# Mutating a nanobody against UPF0102 protein SAMN02745171_00902

The target is UPF0102 protein SAMN02745171_00902 from Porphyromonas.

Target sequence (possibly one domain of the protein): MSLHNLLGREGERVAFAYLEQKGYRVLEKNWRYKHLEVDLIASNRREIVFVEVKTRSSNFIVSPLDSVDLTKRNNLLKAANIYVRMNRIHLPIRFDIITAIYVPAQGIFETEHYPNAFGVQAKTYR

Starting nanobody (numbered sequentially, not by an antibody scheme): QVQLQESGGGLVQAGGSLRLSCAASGSISSGNIMGWYRQAPGKQREFVAISYEDLKIYAGSVKGRFTISRDNAKNTVYLQMNSLEPEDTAVYYCNVVKGNKEYWGQGTQVTVSA

The predicted pose of the binder on its target:
Amino acid sequence: MSLHNLLGREGERVAFAYLEQKGYRVLEKNWRYKHLEVDLIASNRREIVFVEVKTRSSNFIVSPLDSVDLTKRNNLLKAANIYVRMNRIHLPIRFDIITAIYVPAQGIFETEHYPNAFGVQAKTYR
Amino acid sequence: QVQLQESGGGLVQAGGSLRLSCAASGSISSGNIMGWYRQAPGKQREFVAISYEDLKIYAGSVKGRFTISRDNAKNTVYLQMNSLEPEDTAVYYCNVVKGNKEYWGQGTQVTVSA
């Protein structure tokens, strides 16, 4: 298993644990429907939250929102629409980003949670 | 090709309301993503609201105060802005995604005075 894949799996586990610690109920992990994928789907009783997990090394500075692109945004909207229809959900939805930044010197992940972060067009980094 | 024309911006006192409109040239359906973004001086453009199918999605800073709606027969999307705050001051841009292409309007200025 490559280091990249291991970090991605650990980042998702850390994001899952973070959400549960904050009182969210995680409904789905790695939800898939045809070509559509969502890392985590959770609920806080008021909203259904579709979560993108981004795993990074601490050795560079990149805005966690700089990787949103048109295709990814549109696919998440489609996935959300399908999920709520399939499960007959009538709650409002939102999109969140959780970053899991691996700090090699300390062997830990540092997490940040960006509620309502999806749809941001902030592509200013290469 | 889609051209977008925003209107309804202006100067308003804090606590006031404004309604933005964005008319699109050409047919727009519920399957097209329509939305609003804004950019304040010295800041990056930020998401405000999106309408797609039956979904309406809002930035946290505007939830409960702003409402996106659309009239597909008129090819128009609206943003009702209530309880305006000085921090809402920005140029507001309409955005449409059609045919895997993204289209932007020229923007309309909203200024909220204390």
């Amino acid at each position: 298993m490559s280091l990249h894949n291991l970090l991605g799996r650990e980042g998702e586990r850390v994001a899952f644990a973070y959400l549960e610690q904050k009182g969210y109920r995680v409904l789905e992990k790695n939800w898939r429907y045809k070509h559509l994928e969502v890392d985590l789907i959770a609920s806080n009783r008021r909203e259904i939250v579709f979560v993108e997990v981004k795993t990074r090394s601490s050795n560079f500075i990149v805005s966690p929102l700089d990787s949103v692109d048109l295709t990814k945004r549109n696919n998440l909207l489609k996935a959300a629409n399908i999920y709520v229809r399939m499960n007959r959900i009538h709650l409002p939805i939102r999109f969140d980003i959780i970053t899991a930044i691996y700090v090699p010197a300390q062997g830990i992940f540092e997490t940040e949670h960006y509620p309502n972060a999806f749809g941001v067009q902030a592509k200013t980094y290469r | 090709q889609v051209q977008l024309q925003e209107s309804g911006g202006g100067l308003v006192q804090a606590g006031g309301s404004l309604r933005l409109s964005c008319a699109a040239s050409g047919s727009i359906s519920s399957g097209n993503i329509m939305g609003w973004y804004r950019q304040a001086p010295g800041k990056q453009r930020e998401f405000v609201a999106i309408s797609y199918e039956d979904l309406k999605i809002y930035a946290g800073s505007v939830k409960g105060r702003f409402t996106i709606s659309r009239d597909n027969a008129k090819n128009t999307v609206y943003l009702q802005m209530n309880s305006l705050e000085p921090e809402d001051t920005a140029v507001y841009y309409c955005n449409v995604v059609k045919g895997n292409k993204e289209y932007w309007g020229q923007g309309t200025q909203v200024t909220v005075s204390a």

All structures and binding outcomes here are computed, and none has been tested experimentally.

## 1. Y52G + Y58F

Owing to Y52G + Y58F, the predicted complex weakens sharply relative to the starting design, the current lead. In CDR2, Y52 rests against L77 and K78 on a target helix, while Y58 only grazes target N116. The mutant cannot be placed reliably. Losing the whole ring at 52 seems more costly than losing a peripheral hydroxyl, though the two changes come together.

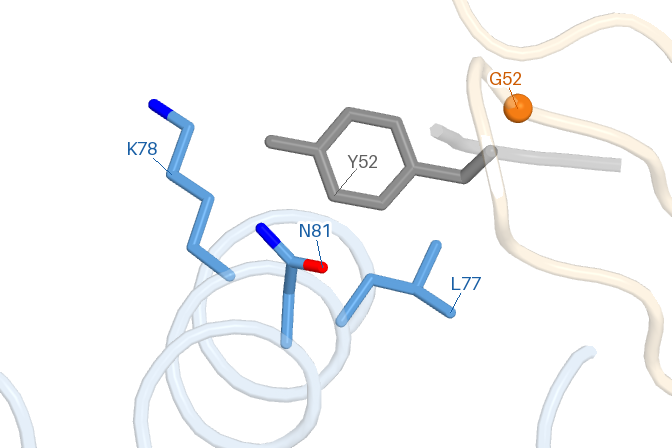
Y52G overlaid on the earlier pose near target L77, K78 and N81, with the old side chain gray, the new residue orange and target residues blue. In every panel, a dashed line is a polar contact in that particular model; the discussion ignores those that don't recur across predictions.

## 2. I33Y + E102Q

Mutant I33Y + E102Q is predicted to be strongly affinity-lowering. I33 in CDR1 sits against target N74 and L77, and E102 in CDR3 forms a salt bridge with target R73. No dependable pose emerges. Tyrosine may crowd the helix, and glutamine lacks the charge that pairs with arginine, so either could be responsible.

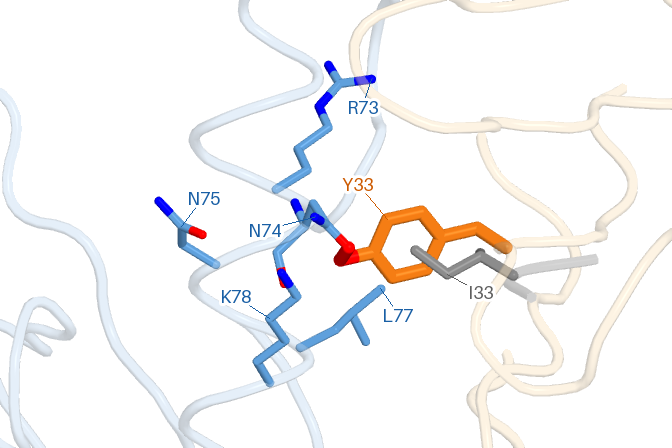
I33Y beside target R73, N74, L77 and K78.

## 3. L55K + I57F

Of the current lead and L55K + I57F, the better predicted binder is the lead, by far. These CDR2 residues cover a largely hydrophobic patch: L55 meets target A80, N81 and I93, and I57 meets target strand residues I93 and F95. The mutant's placement is uncertain. Plausibly the patch takes poorly to a charge, a bulky ring or both.

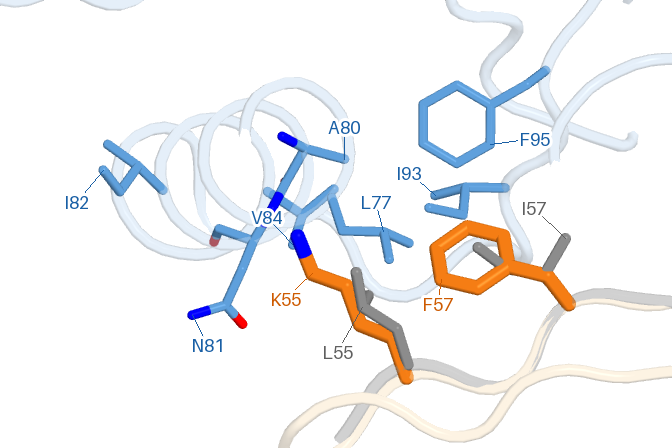
L55K + I57F overlaid on the earlier pose near target A80, N81, I93 and F95.

## 4. Y52R + L55I

If you make Y52R + L55I, predicted binding drops steeply. Arginine replaces the ring lying on target L77 and K78, potentially bringing like charges together. Isoleucine keeps position 55 hydrophobic but branches closer to the backbone, which may fit target A80, N81 and I93 less well. Without a trustworthy pose, both ideas remain guesses.

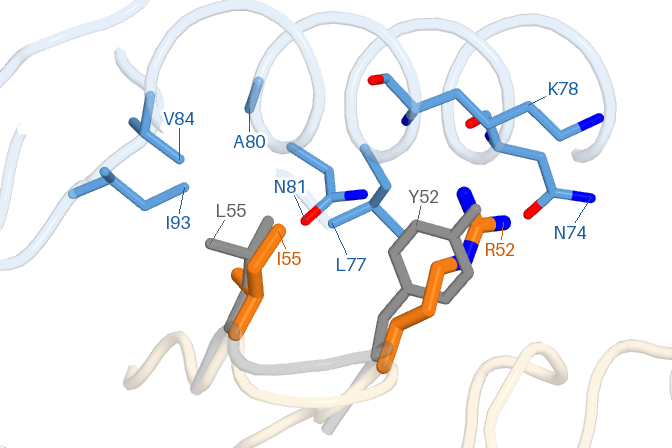
Y52R + L55I overlaid on the earlier pose near target L77, K78, N81 and I93.

## 5. Y58D + N100Y

Built from the current lead, Y58D + N100Y is expected to be much the weaker binder. Y58 only brushes target N116, and N100 in CDR3 only brushes target L70, yet the mutant finds no convincing binding mode. Such light contacts don't explain the loss. Y58 might help support the nanobody's own structure.

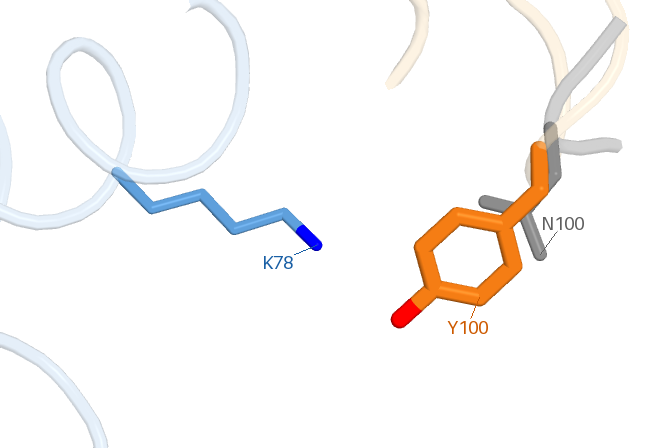
N100Y with target K78.

## 6. I33V + I57V

With I33V + I57V, the modelled complex strengthens, and this mutant becomes the current lead. Each side chain loses one carbon. V33 keeps target L77 but gives up N74, while V57 keeps target I93 and F95 and adds F118. Smaller residues may let the nanobody settle better onto the hydrophobic surface, although the credit belongs to the pair.

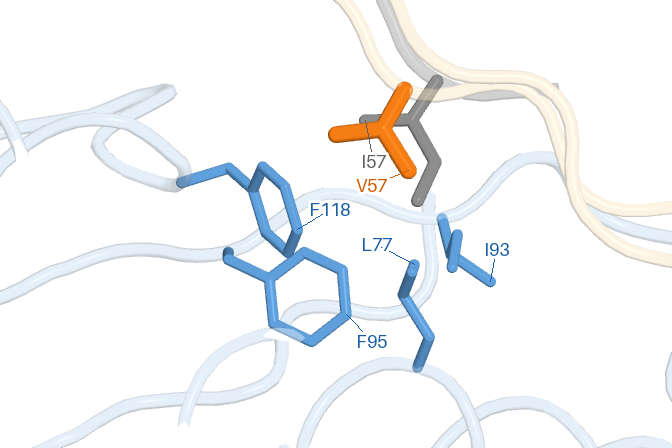
I57V among target L77, I93, F95 and F118.

## 7. E53D + Y58M

The prediction marks E53D + Y58M as heavily affinity-lowering. E53 in CDR2 leans on target N81, and aspartate keeps its charge with less reach. Methionine removes the aromatic ring at 58, at the fringe near target N116. The mutant has no well-defined pose, so the contacts cannot say which change matters.

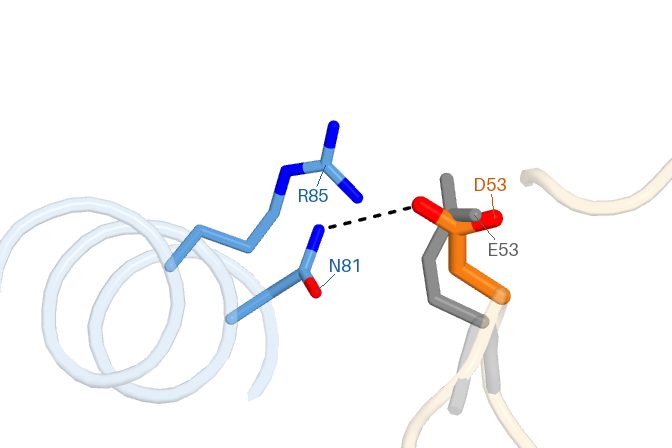
E53D near target N81 and R85.

## 8. I50V + N100E

Between the current lead and I50V + N100E, the better predicted binder is the mutant, so both mutations carry forward. V50 in CDR2 touches target L77 and F118, just as I50 does in the preceding lead. E100, like N100, hardly reaches target L70. The contacts leave the gain unexplained, though an easier fit at 50 or extra negative charge near a basic helix could contribute.

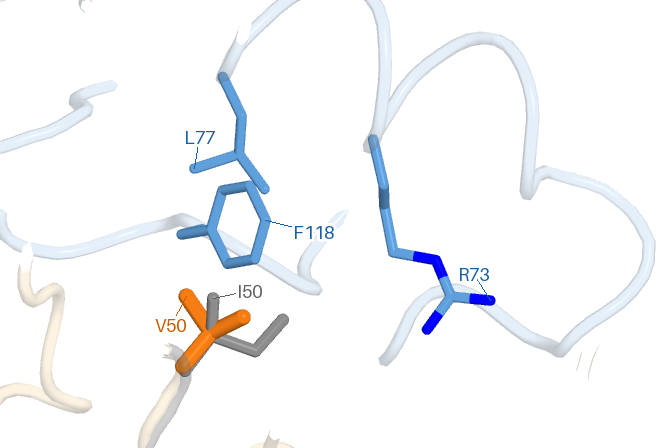
I50V beside target R73, L77 and F118.

## 9. E53Y + L55E

Make E53Y + L55E and computed binding goes down a long way, leaving no reliable pose. Tyrosine puts a large ring where E53 meets target N81. Glutamate replaces the leucine covering target A80, N81 and I93. Burying a carboxylate on that mostly nonpolar surface would be costly, which fits the earlier result with lysine there.

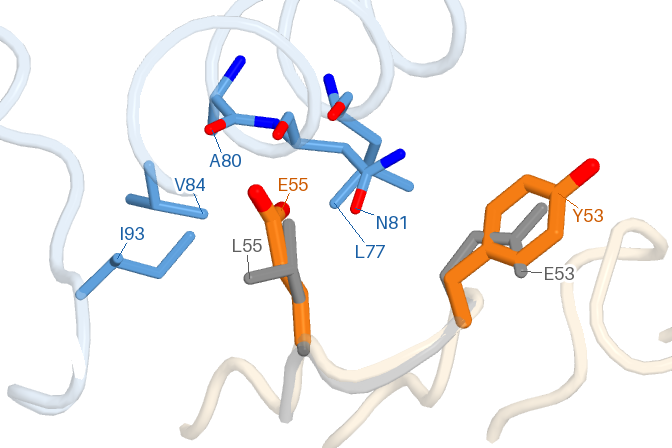
E53Y + L55E overlaid on the earlier pose near target A80, N81, V84 and I93.

## 10. D54E + E102Y

D54E + E102Y comes from the current lead and is predicted to bind far more weakly. D54 in CDR2, salt-bridged to target R85 at the start, by now only skims it. E102 both lies against target L70 and pairs with R73. The mutant cannot be positioned with confidence, and I suspect the lost charge at 102 more than the longer acid at 54.

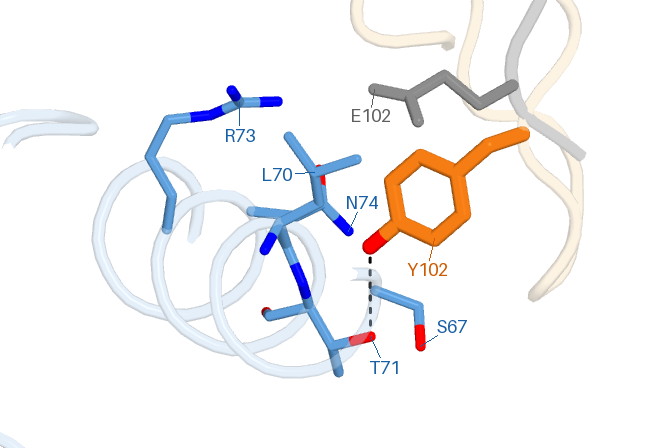
E102Y near target L70, R73 and N74.

## 11. Y52F + A59I

As a result of Y52F + A59I, the predicted complex weakens greatly. In the current lead, Y52 touches target L77, K78 and N81. F52 keeps L77 and K78 but loses N81, and the nanobody shifts on the target. I59 in CDR2 grazes target N116 just as alanine does. The tyrosine hydroxyl may help seat the loop, or the added bulk at 59 may disturb it.

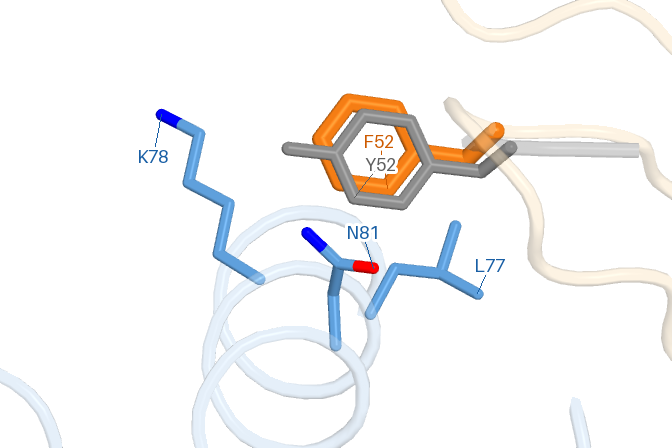
Y52F against target L77, K78 and N81.

## 12. V57I + E102D

Mutant V57I + E102D is classed as strongly affinity-lowering in the prediction. I57 touches the same target residues as valine: I93, F95 and F118. D102 still meets target L70 but loses the salt bridge to R73. The pose moves, and binder V97 in CDR3 comes off target L70. Charge alone seems insufficient at 102, where glutamate's length may be needed too.

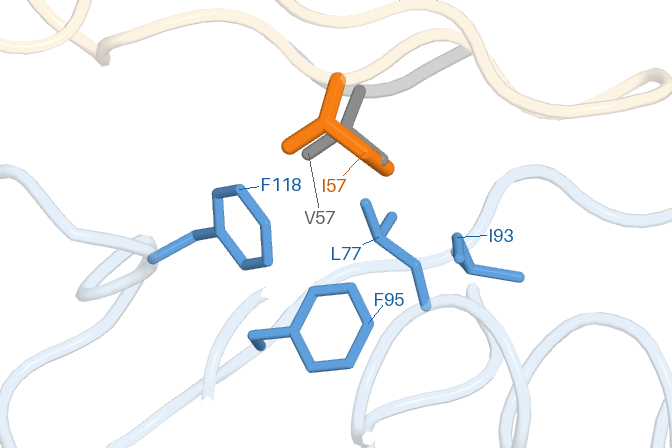
V57I among target L77, I93, F95 and F118.

## 13. V57L + E100I

Set the current lead against V57L + E100I, and the lead is by far the better predicted binder. L57 retains target F95 and F118 but loses I93, suggesting that leucine's shape suits this patch less well. I100 makes no persistent target contact, where glutamate at least brushes L70. Removing that negative charge may also hurt.

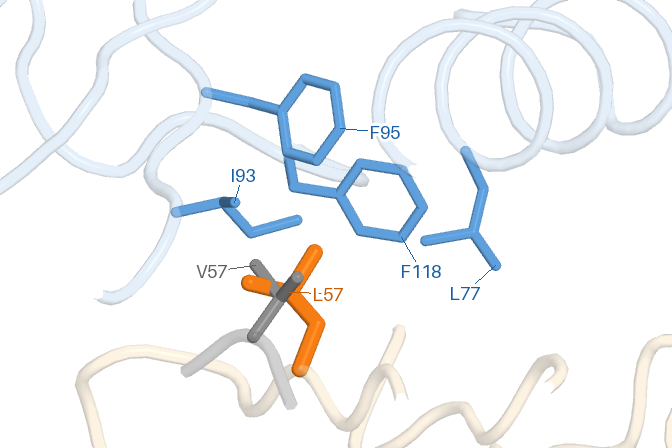
V57L among target L77, I93, F95 and F118.

## 14. V57I + V97I

If you introduce V57I + V97I, predicted binding goes down. I57 still touches target I93, F95 and F118, and I97 still touches target L70. With the partners unchanged, mild crowding is only a guess. The loss is smaller than with V57I + E102D, which hints that the shortened acid adds to that mutant's deficit.

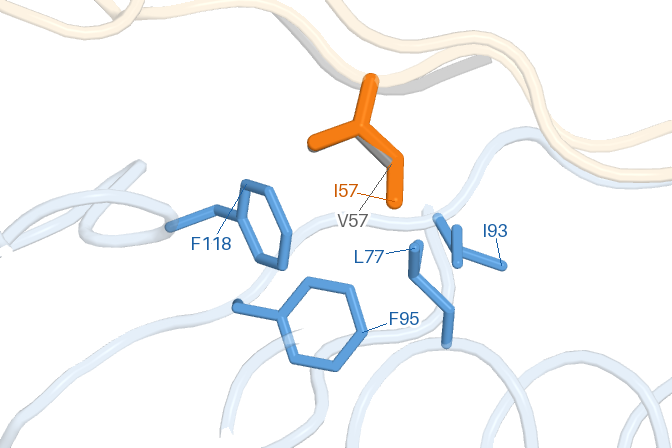
V57I with target I93, F95 and F118.

## 15. A59K + V97I

Derived from the current lead, A59K + V97I is modelled as a much weaker binder. K59 loses alanine's faint contact with target N116, while I97 stays on target L70. These small differences hardly account for the drop. V97I does less badly alongside V57I, so suspicion falls on lysine, whose size or charge may be unwelcome at 59.

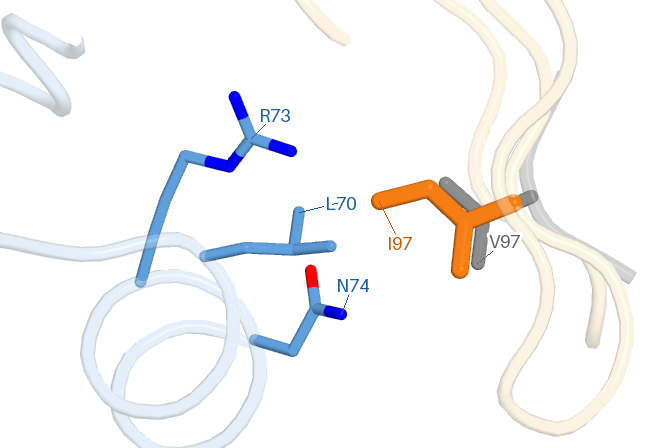
V97I near target L70, R73 and N74.

## 16. V33N + Y58F

Owing to V33N + Y58F, the computed complex strengthens, and this mutant takes over as the current lead. N33 keeps valine's contact with target L77 and adds a hydrogen bond to target N74. A small amide suits a spot where polar and hydrophobic helix residues meet. F58 skims target N116 as tyrosine does.

The hydrogen bond is the likelier source of the gain, though it is not tested alone. Since Y58F is tolerated here, Y52G looks more responsible for the first mutant's result.

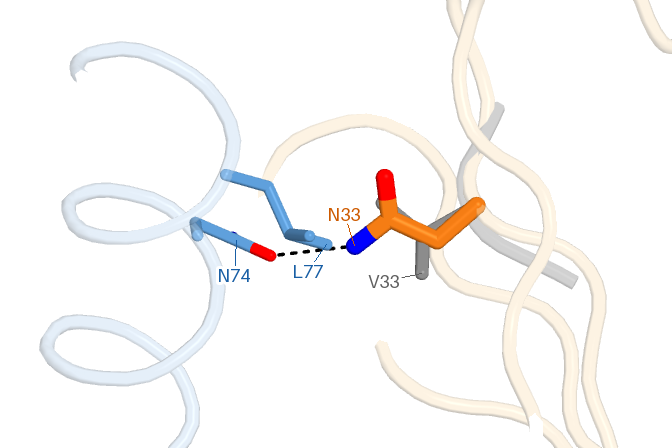
V33N beside target N74 and L77.

## 17. L55M + F58L

L55M + F58L is predicted to be affinity-lowering. M55 keeps target A80, N81 and I93 and also reaches L77, while L58 remains on the fringe of target N116. Touching more of the target evidently guarantees nothing. Methionine's flexibility could carry a cost, as could losing the aromatic ring at 58.

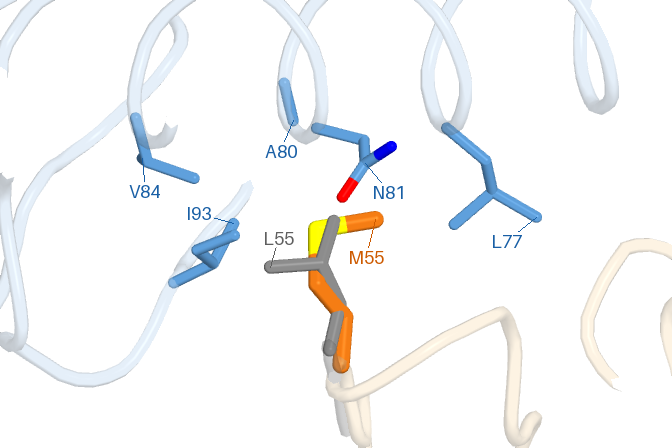
L55M among target L77, A80, N81 and I93.

## 18. L55R + G99S

Of the current lead and L55R + G99S, the lead is expected to bind far better. Arginine puts a long, charged side chain where leucine covers target A80, N81 and I93. G99 in CDR3 only just reaches target N74, but serine could restrict the loop's backbone. The mutant has no credible pose, as with the other charged residues tried at 55.

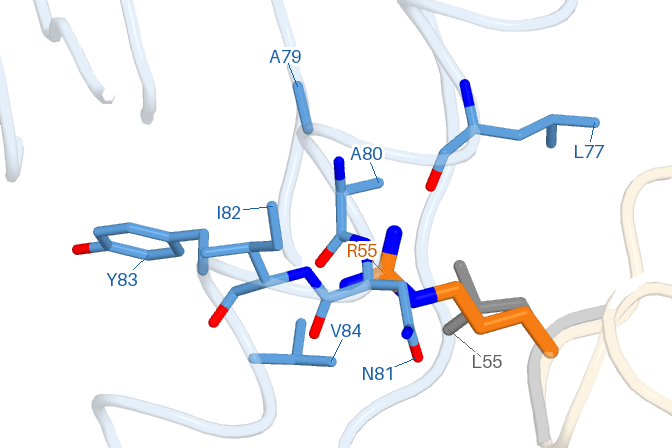
L55R overlaid on the earlier pose near target L77, A80, N81 and V84.

## The best design and what the target wants

The best design is mutant 16, which carries I33N + I50V + I57V + Y58F + N100E relative to the start. It is predicted to bind far better than the starting nanobody, and its interface is modelled with confidence.

Final sequence: QVQLQESGGGLVQAGGSLRLSCAASGSISSGNNMGWYRQAPGKQREFVAVSYEDLKVFAGSVKGRFTISRDNAKNTVYLQMNSLEPEDTAVYYCNVVKGEKEYWGQGTQVTVSA

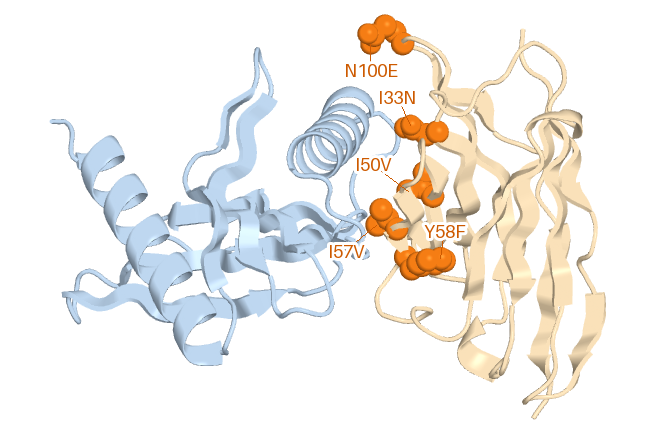
The final complex, with the target pale blue, the nanobody pale orange and side chains that differ from the start as orange spheres.

Every mutant changes two positions, so preferences at single positions are inferences. On the target's hydrophobic surface, the predictions favor compact nonpolar side chains: V50 on target L77, V57 on target I93, F95 and F118, and V97 on target L70. They also favor L55 over target A80, N81 and I93, with Y52 along target L77, K78 and N81.

The polar sites appear to need the right reach as well as the right chemistry. The favored binder residues are N33 for a hydrogen bond to target N74, E102 for a salt bridge to target R73, and E53 against target N81. Near the edge, the better designs keep an aromatic ring at 58 and alanine at 59, and carry glutamate at 100.

The nanobody's framework also contributes, although these positions are never varied. Y37 hydrogen-bonds to target R73, Q44 rests on target P64, and F47 covers target F118 and G119. K63 forms a salt bridge with target E47 and a hydrogen bond with target N116.

The predictions argue against putting a charge at 55, adding bulk at 33, 57, 59 or 97, replacing Y52, and shortening or neutralizing E102.